User: The target is a DUF1871 domain-containing protein from Bacillales: MNTAEMNTQLVLLLKKWDPFKVGPNHYDTEIADVIQATHSTEDSKHLAGAIQHIYEFSFEEFIPFIHCEVIAEKLLHIKNQASCSL

The starting antibody Fv is: VH: EVQLQQSGAELARPGASVKLSCKASGYDLTTRSMQWVKQRPGQGLEWIGAIHLEKGIARYIQNFKGKATLTADKSSSTAYMQLSSLASEDSAVYYCARSIIDPGQFRVIYWGQGTSVTVSS VL: DIVMTQSPASLSMAIGEKVTIRCITSTDVRGKLNWYQQKPGEPPKLLISENSYRQPGVPSRFSSSGYGTDFVFTIENMLSEDVADYYCLQHVTFPRTFGGGTKLEIK

Predicted complex (target, then binder):
């Protein structure tokens, strides 16, 4: 899986996630920031913290860290699959 | 410092609509949420909803879906709440408020002066 | 929605007495609980955030304790200026919810 294909899969995953129940199509700027963080982070807890920070600061509302961990683990799984295919 | 200036008192007939405004001044208000709170005479505080000022996305508590409509105008740093199909239970003071969120803290600190809405029977 | 049960609903206290107000939550709010004071004709004023952090300008006679689902707000040595309505607020999840309030009066 090349980088463009990986980013497509990351976007598809994040577009399904609606932590504030505002509709999944309202997070494009947050998704872009999370993809950037996913490329620079190998640790699921650090990525979860970045996801939490990005979404909470944008919407000024808390998300449980465990929910961000679930998303972070899924994102890193996709990234690991891309590395294994190379 | 953030300051919130709300529109003046409203007197309305049952079944009418009113549109309340909340003009914000101060630091970078277009990228933050504006909160709305209701307080009936002699009663407690009740959340209505919030609007993301940049995205224009509103969220409501169940009791206010269909009753309240939140909008925002970025160019004037003004948030609006329209109340429709007014009834006696809608007579209240309505506050706009702004939160600050820091790591580990959520603080609703800046409050407008409140707008009184009276629905005459 | 998280239900906030605040007690008592009203309280009459003499000057110098200790005021105790409780807030019970229907689920663990992980300390994401704030205390507000509201005087007649005024908007609410934040006194304590995260059940821990007294806001600037708030006297030390105001304090809070508790964790999990059981929270306590205390005023030591009540003064006449403390006559107000008091509210707890949870902000752990949407929608944010207030307690029912406590009216504090001088006996």
């Amino acid at each position: 899986m090349n980088t463009a294909e990986m980013n497509t899969q990351l976007v598809l995953l994040l577009k399904k996630w609606d932590p504030f129940k505002v509709g999944p199509n309202h997070y494009d700027t947050e998704i872009a920031d999370v993809i950037q963080a996913t490329h620079s982070t190998e640790d699921s807890k650090h990525l979860a913290g970045a996801i939490q920070h990005i979404y909470e600061f944008s919407f000024e509302e808390f998300i449980p860290f465990i929910h961000c961990e679930v998303i972070a683990e899924k994102l890193l799984h996709i990234k690991n699959q891309a590395s294994c295919s190379l | 410092e953030v300051q919130l200036q709300q529109s003046g008192a409203e007197l309305a007939r049952p079944g009418a609509s009113v549109k309340l405004s909340c003009k914000a001044s101060g630091y970078d208000l277009t990228t933050r949420s504006m909160q709305w709170v209701k307080q009936r005479p002699g009663q407690g505080l009740e959340w209505i909803g919030a609007i993301h000022l940049e995205k224009g996305i509103a969220r409501y508590i169940q009791n206010f879906k269909g009753k309240a409509t939140l909008t925002a105008d970025k160019s004037s740093s003004t948030a609006y709440m329209q109340l429709s199909s007014l009834a006696s239970e809608d007579s209240a003071v309505y506050y706009c408020a702004r939160s600050i969120i820091d790591p580990g803290q959520f603080r609703v600190i800046y409050w407008g002066q409140g707008t009184s809405v009276t629905v005459s029977s | 929605d998280i239900v906030m049960t605040q007690s008592p609903a009203s309280l009459s206290m003499a000057i110098g007495e200790k005021v105790t107000i409780r807030c019970i939550t229907s689920t663990d709010v992980r300390g994401k609980l704030n205390w507000y004071q509201q005087k007649p004709g005024e908007p609410p004023k934040l006194l304590i955030s995260e059940n821990s952090y007294r806001q600037p300008g708030v006297p030390s006679r105001f304090s809070s304790s508790g964790y999990g689902t059981d929270f306590v707000f205390t005023i030591e040595n009540m003064l006449s200026e403390d006559v107000a309505d008091y509210y707890c607020l949870q902000h752990v999840t949407f929608p944010r919810t207030f307690g029912g309030g406590t009216k504090l009066e001088i006996k």

How does it sit on the target?

Model: It centres on the target's Glu60, Glu61 and Phe62 loop. Heavy Ser33, heavy Ser99 and light Arg96 hydrogen-bond to Glu60, heavy Arg59 and light Phe94 hold Glu61, and both chains flank Phe62. CDR-H2 also covers target Val22, His26, Glu30 and Phe59. Numbering is sequential along each chain, and antibody residues are always marked heavy or light.

Every structure here, and every gain, loss or tie, is computed rather than measured.

User: Does heavy p.Gly104Tyr impair binding?

Model: No, predicted binding stays about level, and the starting design remains the baseline. This CDR-H3 glycine only grazes target Phe62, and tyrosine finds no lasting partner. Heavy Phe106 and light His91 lose contact with Phe62, apparently at little cost.

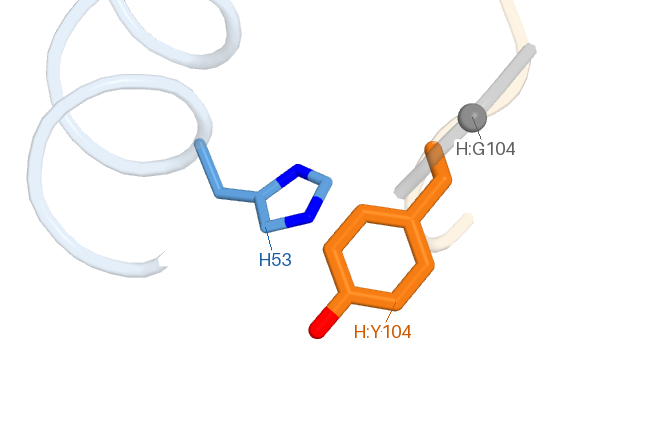
Heavy p.Gly104Tyr near target His53, with the old binder overlaid on the new pose, the old residue gray, the new orange and the target blue. The close-ups each come from a single predicted structure, whose polar contacts are dashed; some don't hold up in repeat predictions, and the text doesn't count them.

User: Could light p.Phe94Arg boost binding?

Model: No, predicted binding falls sharply. The CDR-L3 phenylalanine lies against target Glu61 and hydrogen-bonds to it through the backbone. Arginine yields no reliable pose, suggesting that positive charge cannot replace the ring, even beside glutamates.

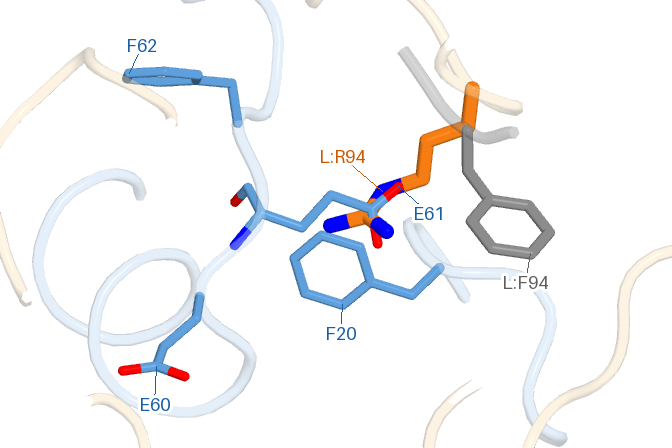
Light p.Phe94Arg overlaid on the earlier pose, with target Phe20, Glu60, Glu61 and Phe62.

User: Does heavy p.Gln105Arg leave binding unchanged?

Model: No, predicted binding drops steeply, and the variant cannot be placed with confidence. This CDR-H3 glutamine merely brushes target Phe62, so its contacts don't explain the loss.

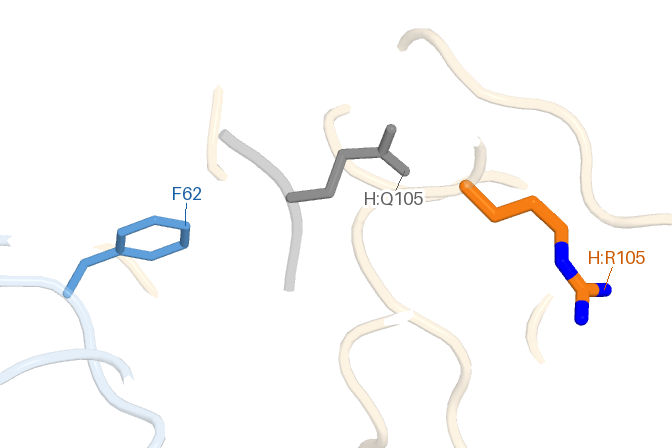
Heavy p.Gln105Arg overlaid on the earlier pose, with target Phe62.

User: How does heavy p.Lys55Tyr alter the interaction?

Model: The modelled interaction is diminished. The CDR-H2 lysine forms a salt bridge with target Glu30, hydrogen-bonds to Thr29 and the His26 backbone, and rests on Phe59. Tyrosine gives no dependable pose, plausibly because it lacks that flexible, charged reach.

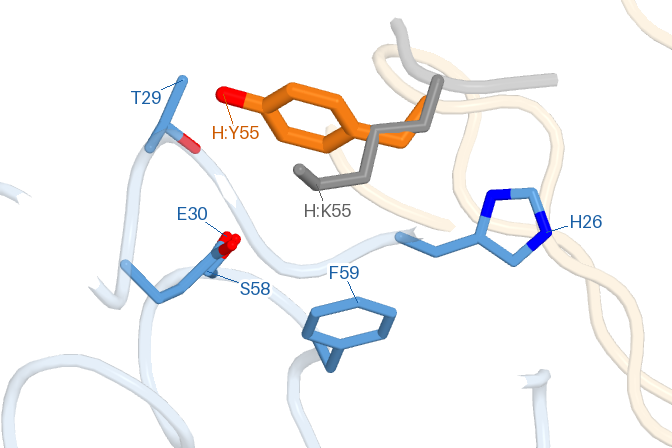
Heavy p.Lys55Tyr overlaid on the earlier pose, with target His26, Thr29, Glu30, Ser58 and Phe59.

User: Is heavy p.Ser99Pro affinity-enhancing, affinity-reducing or neutral?

Model: It is predicted to be affinity-reducing. The CDR-H3 serine hydrogen-bonds to target Glu60. Proline cannot donate that bond and constrains the backbone, either of which could explain its uncertain pose.

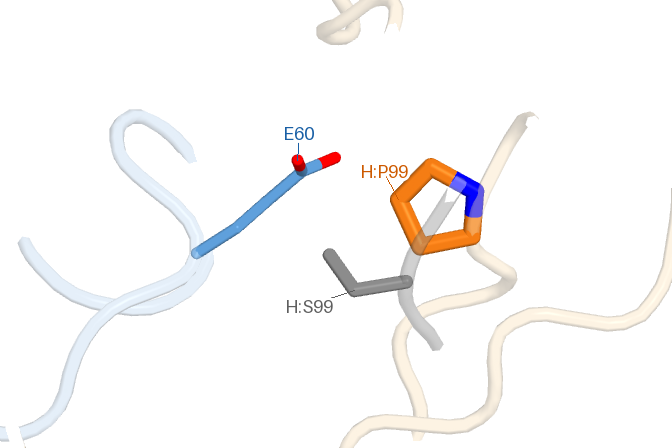
Heavy p.Ser99Pro with target Glu60.

User: Does heavy p.Ile57Ser impair binding?

Model: Yes, predicted binding is impaired. The CDR-H2 isoleucine nestles against target Val22 and His26. Serine gives no trustworthy pose and is probably too small and polar to cover that patch.

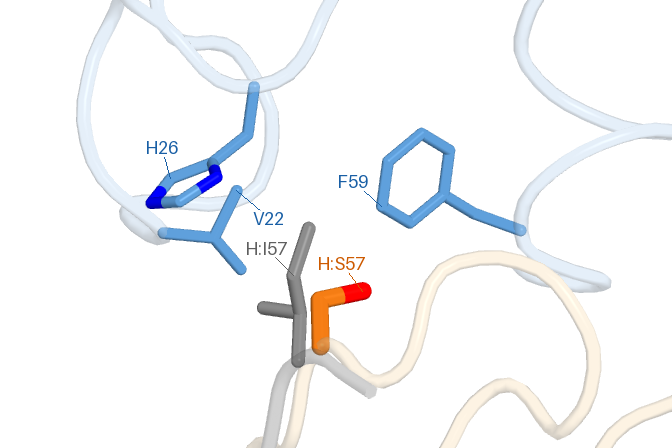
Heavy p.Ile57Ser overlaid on the earlier pose, with target Val22, His26 and Phe59.

User: Could heavy p.Arg32His with heavy p.Ser33Asp strengthen binding?

Model: No, the pair is predicted to weaken it greatly, with no reliable pose. In CDR-H1, the arginine skims target Phe57 and Glu60, while the serine's backbone bonds to Glu60. A more negative loop may repel that glutamate, but this trial cannot separate the substitutions.

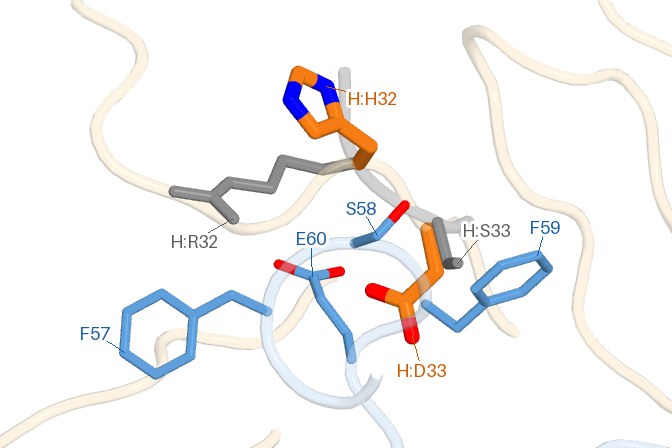
Heavy p.Arg32His and p.Ser33Asp overlaid on the earlier pose, with target Phe57, Ser58, Phe59 and Glu60.

User: Does light p.Phe94Tyr leave binding unchanged?

Model: No, predicted binding goes up, and this becomes the baseline. The ring still lies against target Glu61, while a hydrogen bond to Glu60 replaces the backbone bond to Glu61. Heavy Arg59 loses contact with target Val22. The gain likely comes from adding a hydroxyl while keeping the ring.

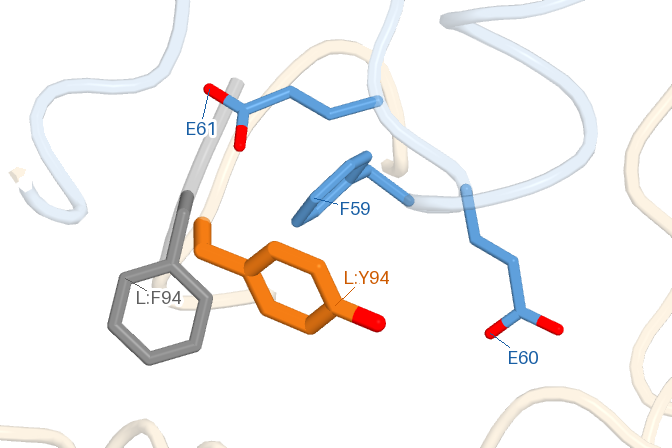
Light p.Phe94Tyr with target Phe59, Glu60 and Glu61, the old binder overlaid on the new pose.

User: What does heavy p.Arg59Leu do to the interaction?

Model: It greatly diminishes the modelled interaction. This CDR-H2 arginine forms a salt bridge with target Glu61, which leucine cannot do. No confident placement emerges, suggesting that the charge pair is an anchor.

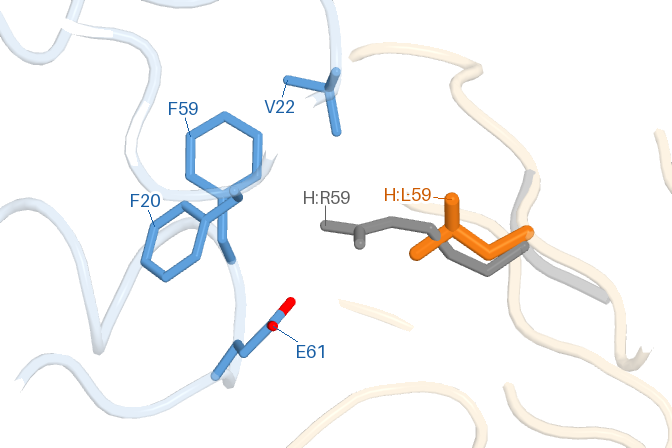
Heavy p.Arg59Leu overlaid on the earlier pose, with target Phe20, Val22, Phe59 and Glu61.

User: How would you classify light p.Tyr94Ala?

Model: As affinity-reducing, by prediction. Alanine has neither the hydroxyl that bonds to target Glu60 nor the ring that covers Glu61, and its pose is uncertain. This again points to a need for an aromatic side chain.

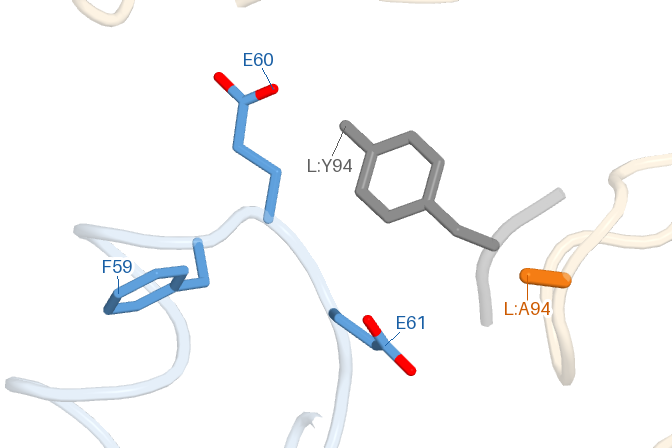
Light p.Tyr94Ala overlaid on the earlier pose, with target Phe59, Glu60 and Glu61.

User: Does heavy p.His52Phe impair binding?

Model: No, it improves predicted binding and joins the baseline. The CDR-H2 histidine's hydrogen bond to the target Ser58 backbone gives way to phenylalanine packing against Phe59 and Glu60. Heavy Arg32 gains a bond to the target Phe57 backbone, heavy Arg59 regains Val22, and light Tyr94 now also leans on Glu60. A nonpolar ring seems to seat this region more snugly.

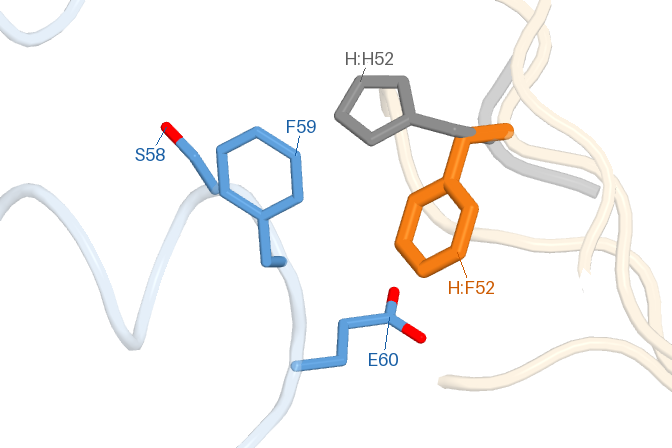
Heavy p.His52Phe with target Ser58, Phe59 and Glu60.

User: Could light p.Lys32Arg with light p.Val92Ile boost binding?

Model: Yes, the pair raises predicted binding, and both enter the baseline. In CDR-L1, arginine keeps lysine's contact with target Phe62 and adds a salt bridge to Glu56. In CDR-L3, isoleucine, like valine, presses against Phe62 and bonds to it backbone to backbone. The bridge may help, but neither substitution is tested alone.

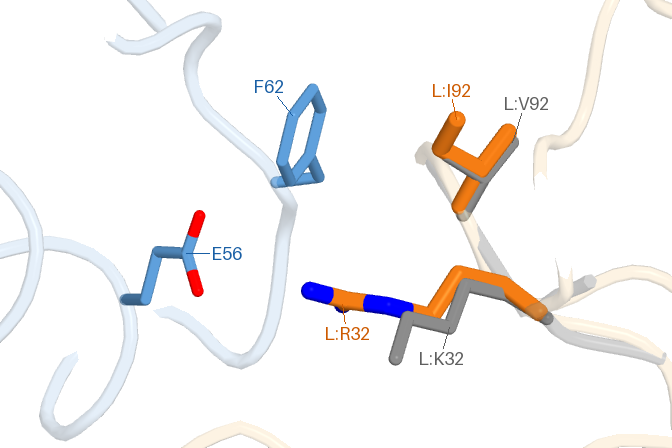
Light p.Lys32Arg and p.Val92Ile with target Glu56 and Phe62.

User: Does heavy p.Ser99Asn leave binding unchanged?

Model: No, predicted binding goes down. Asparagine keeps the hydrogen bond to target Glu60 and adds packing there, while heavy Phe106 picks up Phe62. These contacts don't account for the decline, though the site may best fit something as small as serine.

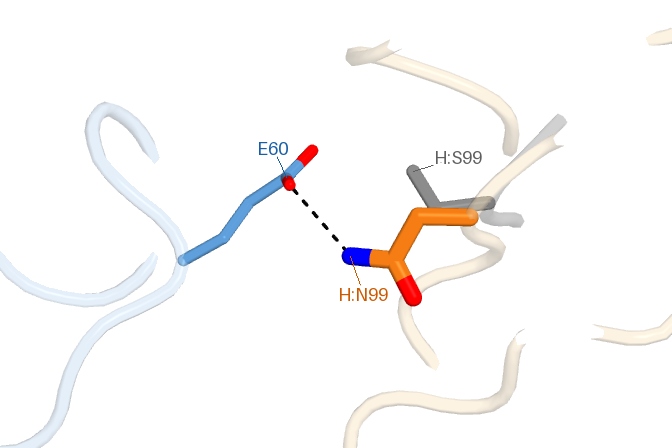
Heavy p.Ser99Asn with target Glu60.

User: How does light p.Arg30Tyr alter the interaction?

Model: The predicted interaction weakens. Both side chains lie against target Phe62 from CDR-L1, but with tyrosine, light Tyr94 loses its packing against Glu61. The ring may shift the fit, or arginine's charge may suit this acidic surface better.

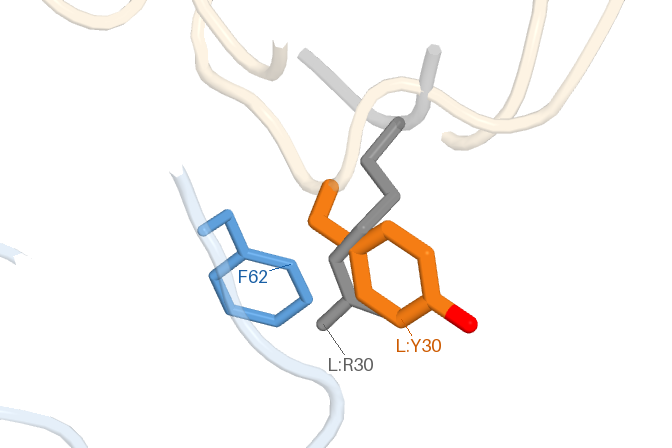
Light p.Arg30Tyr with target Phe62.

User: How would you classify heavy p.Phe106Glu combined with light p.Tyr94Gly?

Model: As strongly affinity-reducing in the prediction. The CDR-H3 phenylalanine rests on target Glu60, whereas glutamate holds no stable contact. Glycine gives up tyrosine's hold on Glu60 and scarcely reaches Glu61. Heavy Ser99 also releases Glu60, and light Thr93 releases Glu61. Losing both rings and adding a like charge could each contribute.

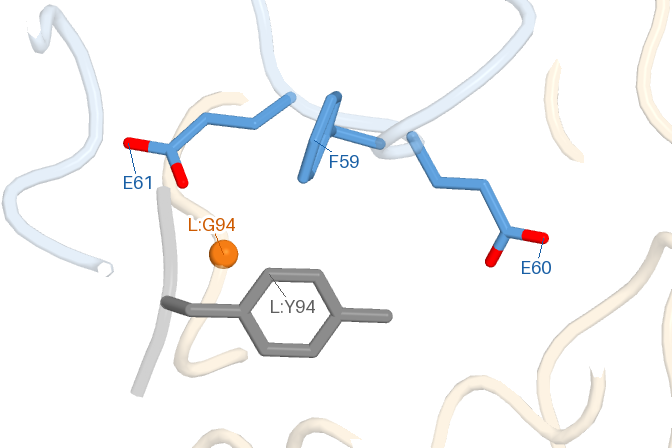
Light p.Tyr94Gly with target Phe59, Glu60 and Glu61.

User: Does heavy p.Arg59Tyr with light p.Thr93Trp impair binding?

Model: Yes, predicted binding is severely impaired, with no dependable pose. The arginine pairs with target Glu61, bonds to the Phe20 backbone and touches Val22. The CDR-L3 threonine bonds to Glu61 and sits against it. Two bulky rings probably disrupt this polar network, though their shares are unknown.

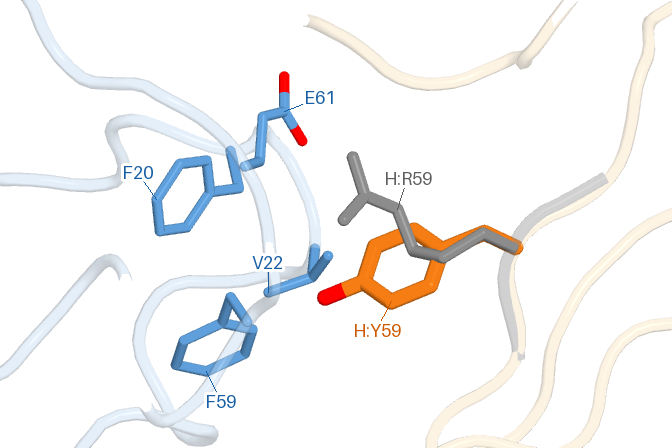
Heavy p.Arg59Tyr overlaid on the earlier pose, with target Phe20, Val22, Phe59 and Glu61.

User: Could heavy p.Lys55Thr boost binding?

Model: No, predicted binding falls markedly. Threonine keeps none of lysine's contacts with target His26, Glu30 and Phe59, and heavy Ile57 slips off Val22. Together with the tyrosine trial, this suggests that the position needs both length and positive charge.

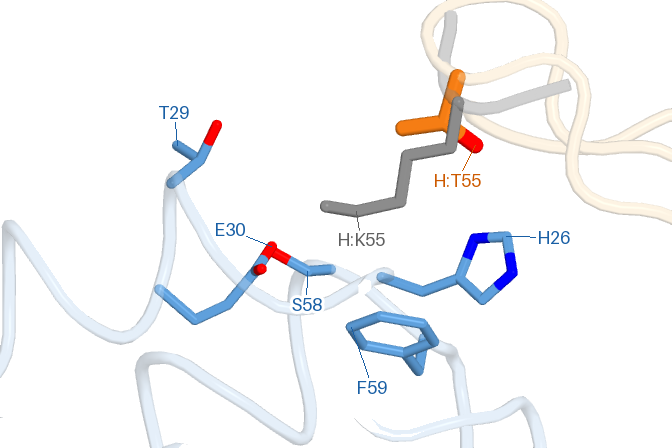
Heavy p.Lys55Thr with target His26, Thr29, Glu30, Ser58 and Phe59.

User: Does heavy p.Phe106Arg leave binding unchanged?

Model: No, predicted binding drops sharply. Phenylalanine's packing against target Glu60 disappears, and arginine finds no steady partner, although heavy Arg32 gains packing on Glu60. The ring's shape apparently matters more than an opposite charge.

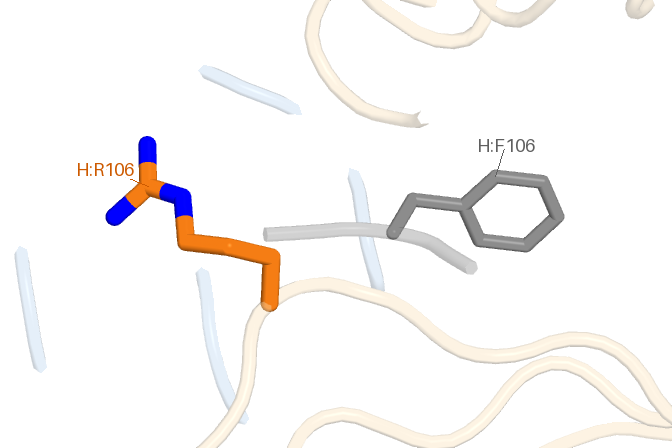
Heavy p.Phe106Arg, with the old binder overlaid on the new pose and no target residue close enough to draw.

User: Which design is best overall?

Model: The one carrying heavy p.His52Phe and light p.Lys32Arg, p.Val92Ile and p.Phe94Tyr. It is predicted to bind far better than the start, with moderate confidence in the modelled interface.

Its sequence is: VH: EVQLQQSGAELARPGASVKLSCKASGYDLTTRSMQWVKQRPGQGLEWIGAIFLEKGIARYIQNFKGKATLTADKSSSTAYMQLSSLASEDSAVYYCARSIIDPGQFRVIYWGQGTSVTVSS VL: DIVMTQSPASLSMAIGEKVTIRCITSTDVRGRLNWYQQKPGEPPKLLISENSYRQPGVPSRFSSSGYGTDFVFTIENMLSEDVADYYCLQHITYPRTFGGGTKLEIK

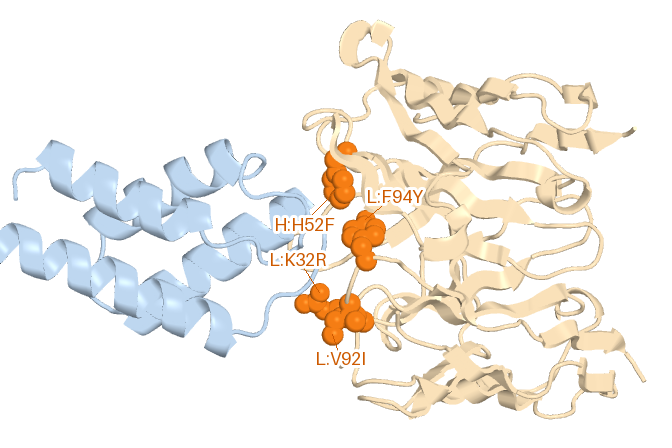
The whole final complex, with the target pale blue, the binder pale orange and side chains that differ from the start as orange spheres.

User: What does this target want from a binder?

Model: The predictions favor surrounding target Glu60 and Glu61 with rings and hydrogen-bond donors: tyrosine at light 94, phenylalanine at heavy 52 and 106, and a small serine at heavy 99. They favor positive charge where it meets a partner, as heavy Lys55 meets target Glu30 and heavy Arg59 meets Glu61. Hydrophobic heavy Ile57 covers target Val22 and His26. Around target Phe62, they favor keeping light Arg30 and pairing light Ile92 with light Arg32, which also reaches Glu56.

They disfavor removing those salt bridges, shrinking light 94 or heavy 57, and, more tentatively, placing acids near target Glu60. Acidic as this surface is, they also warn against adding arginine freely, since it sharply lowers predicted binding at light 94, heavy 105 and heavy 106.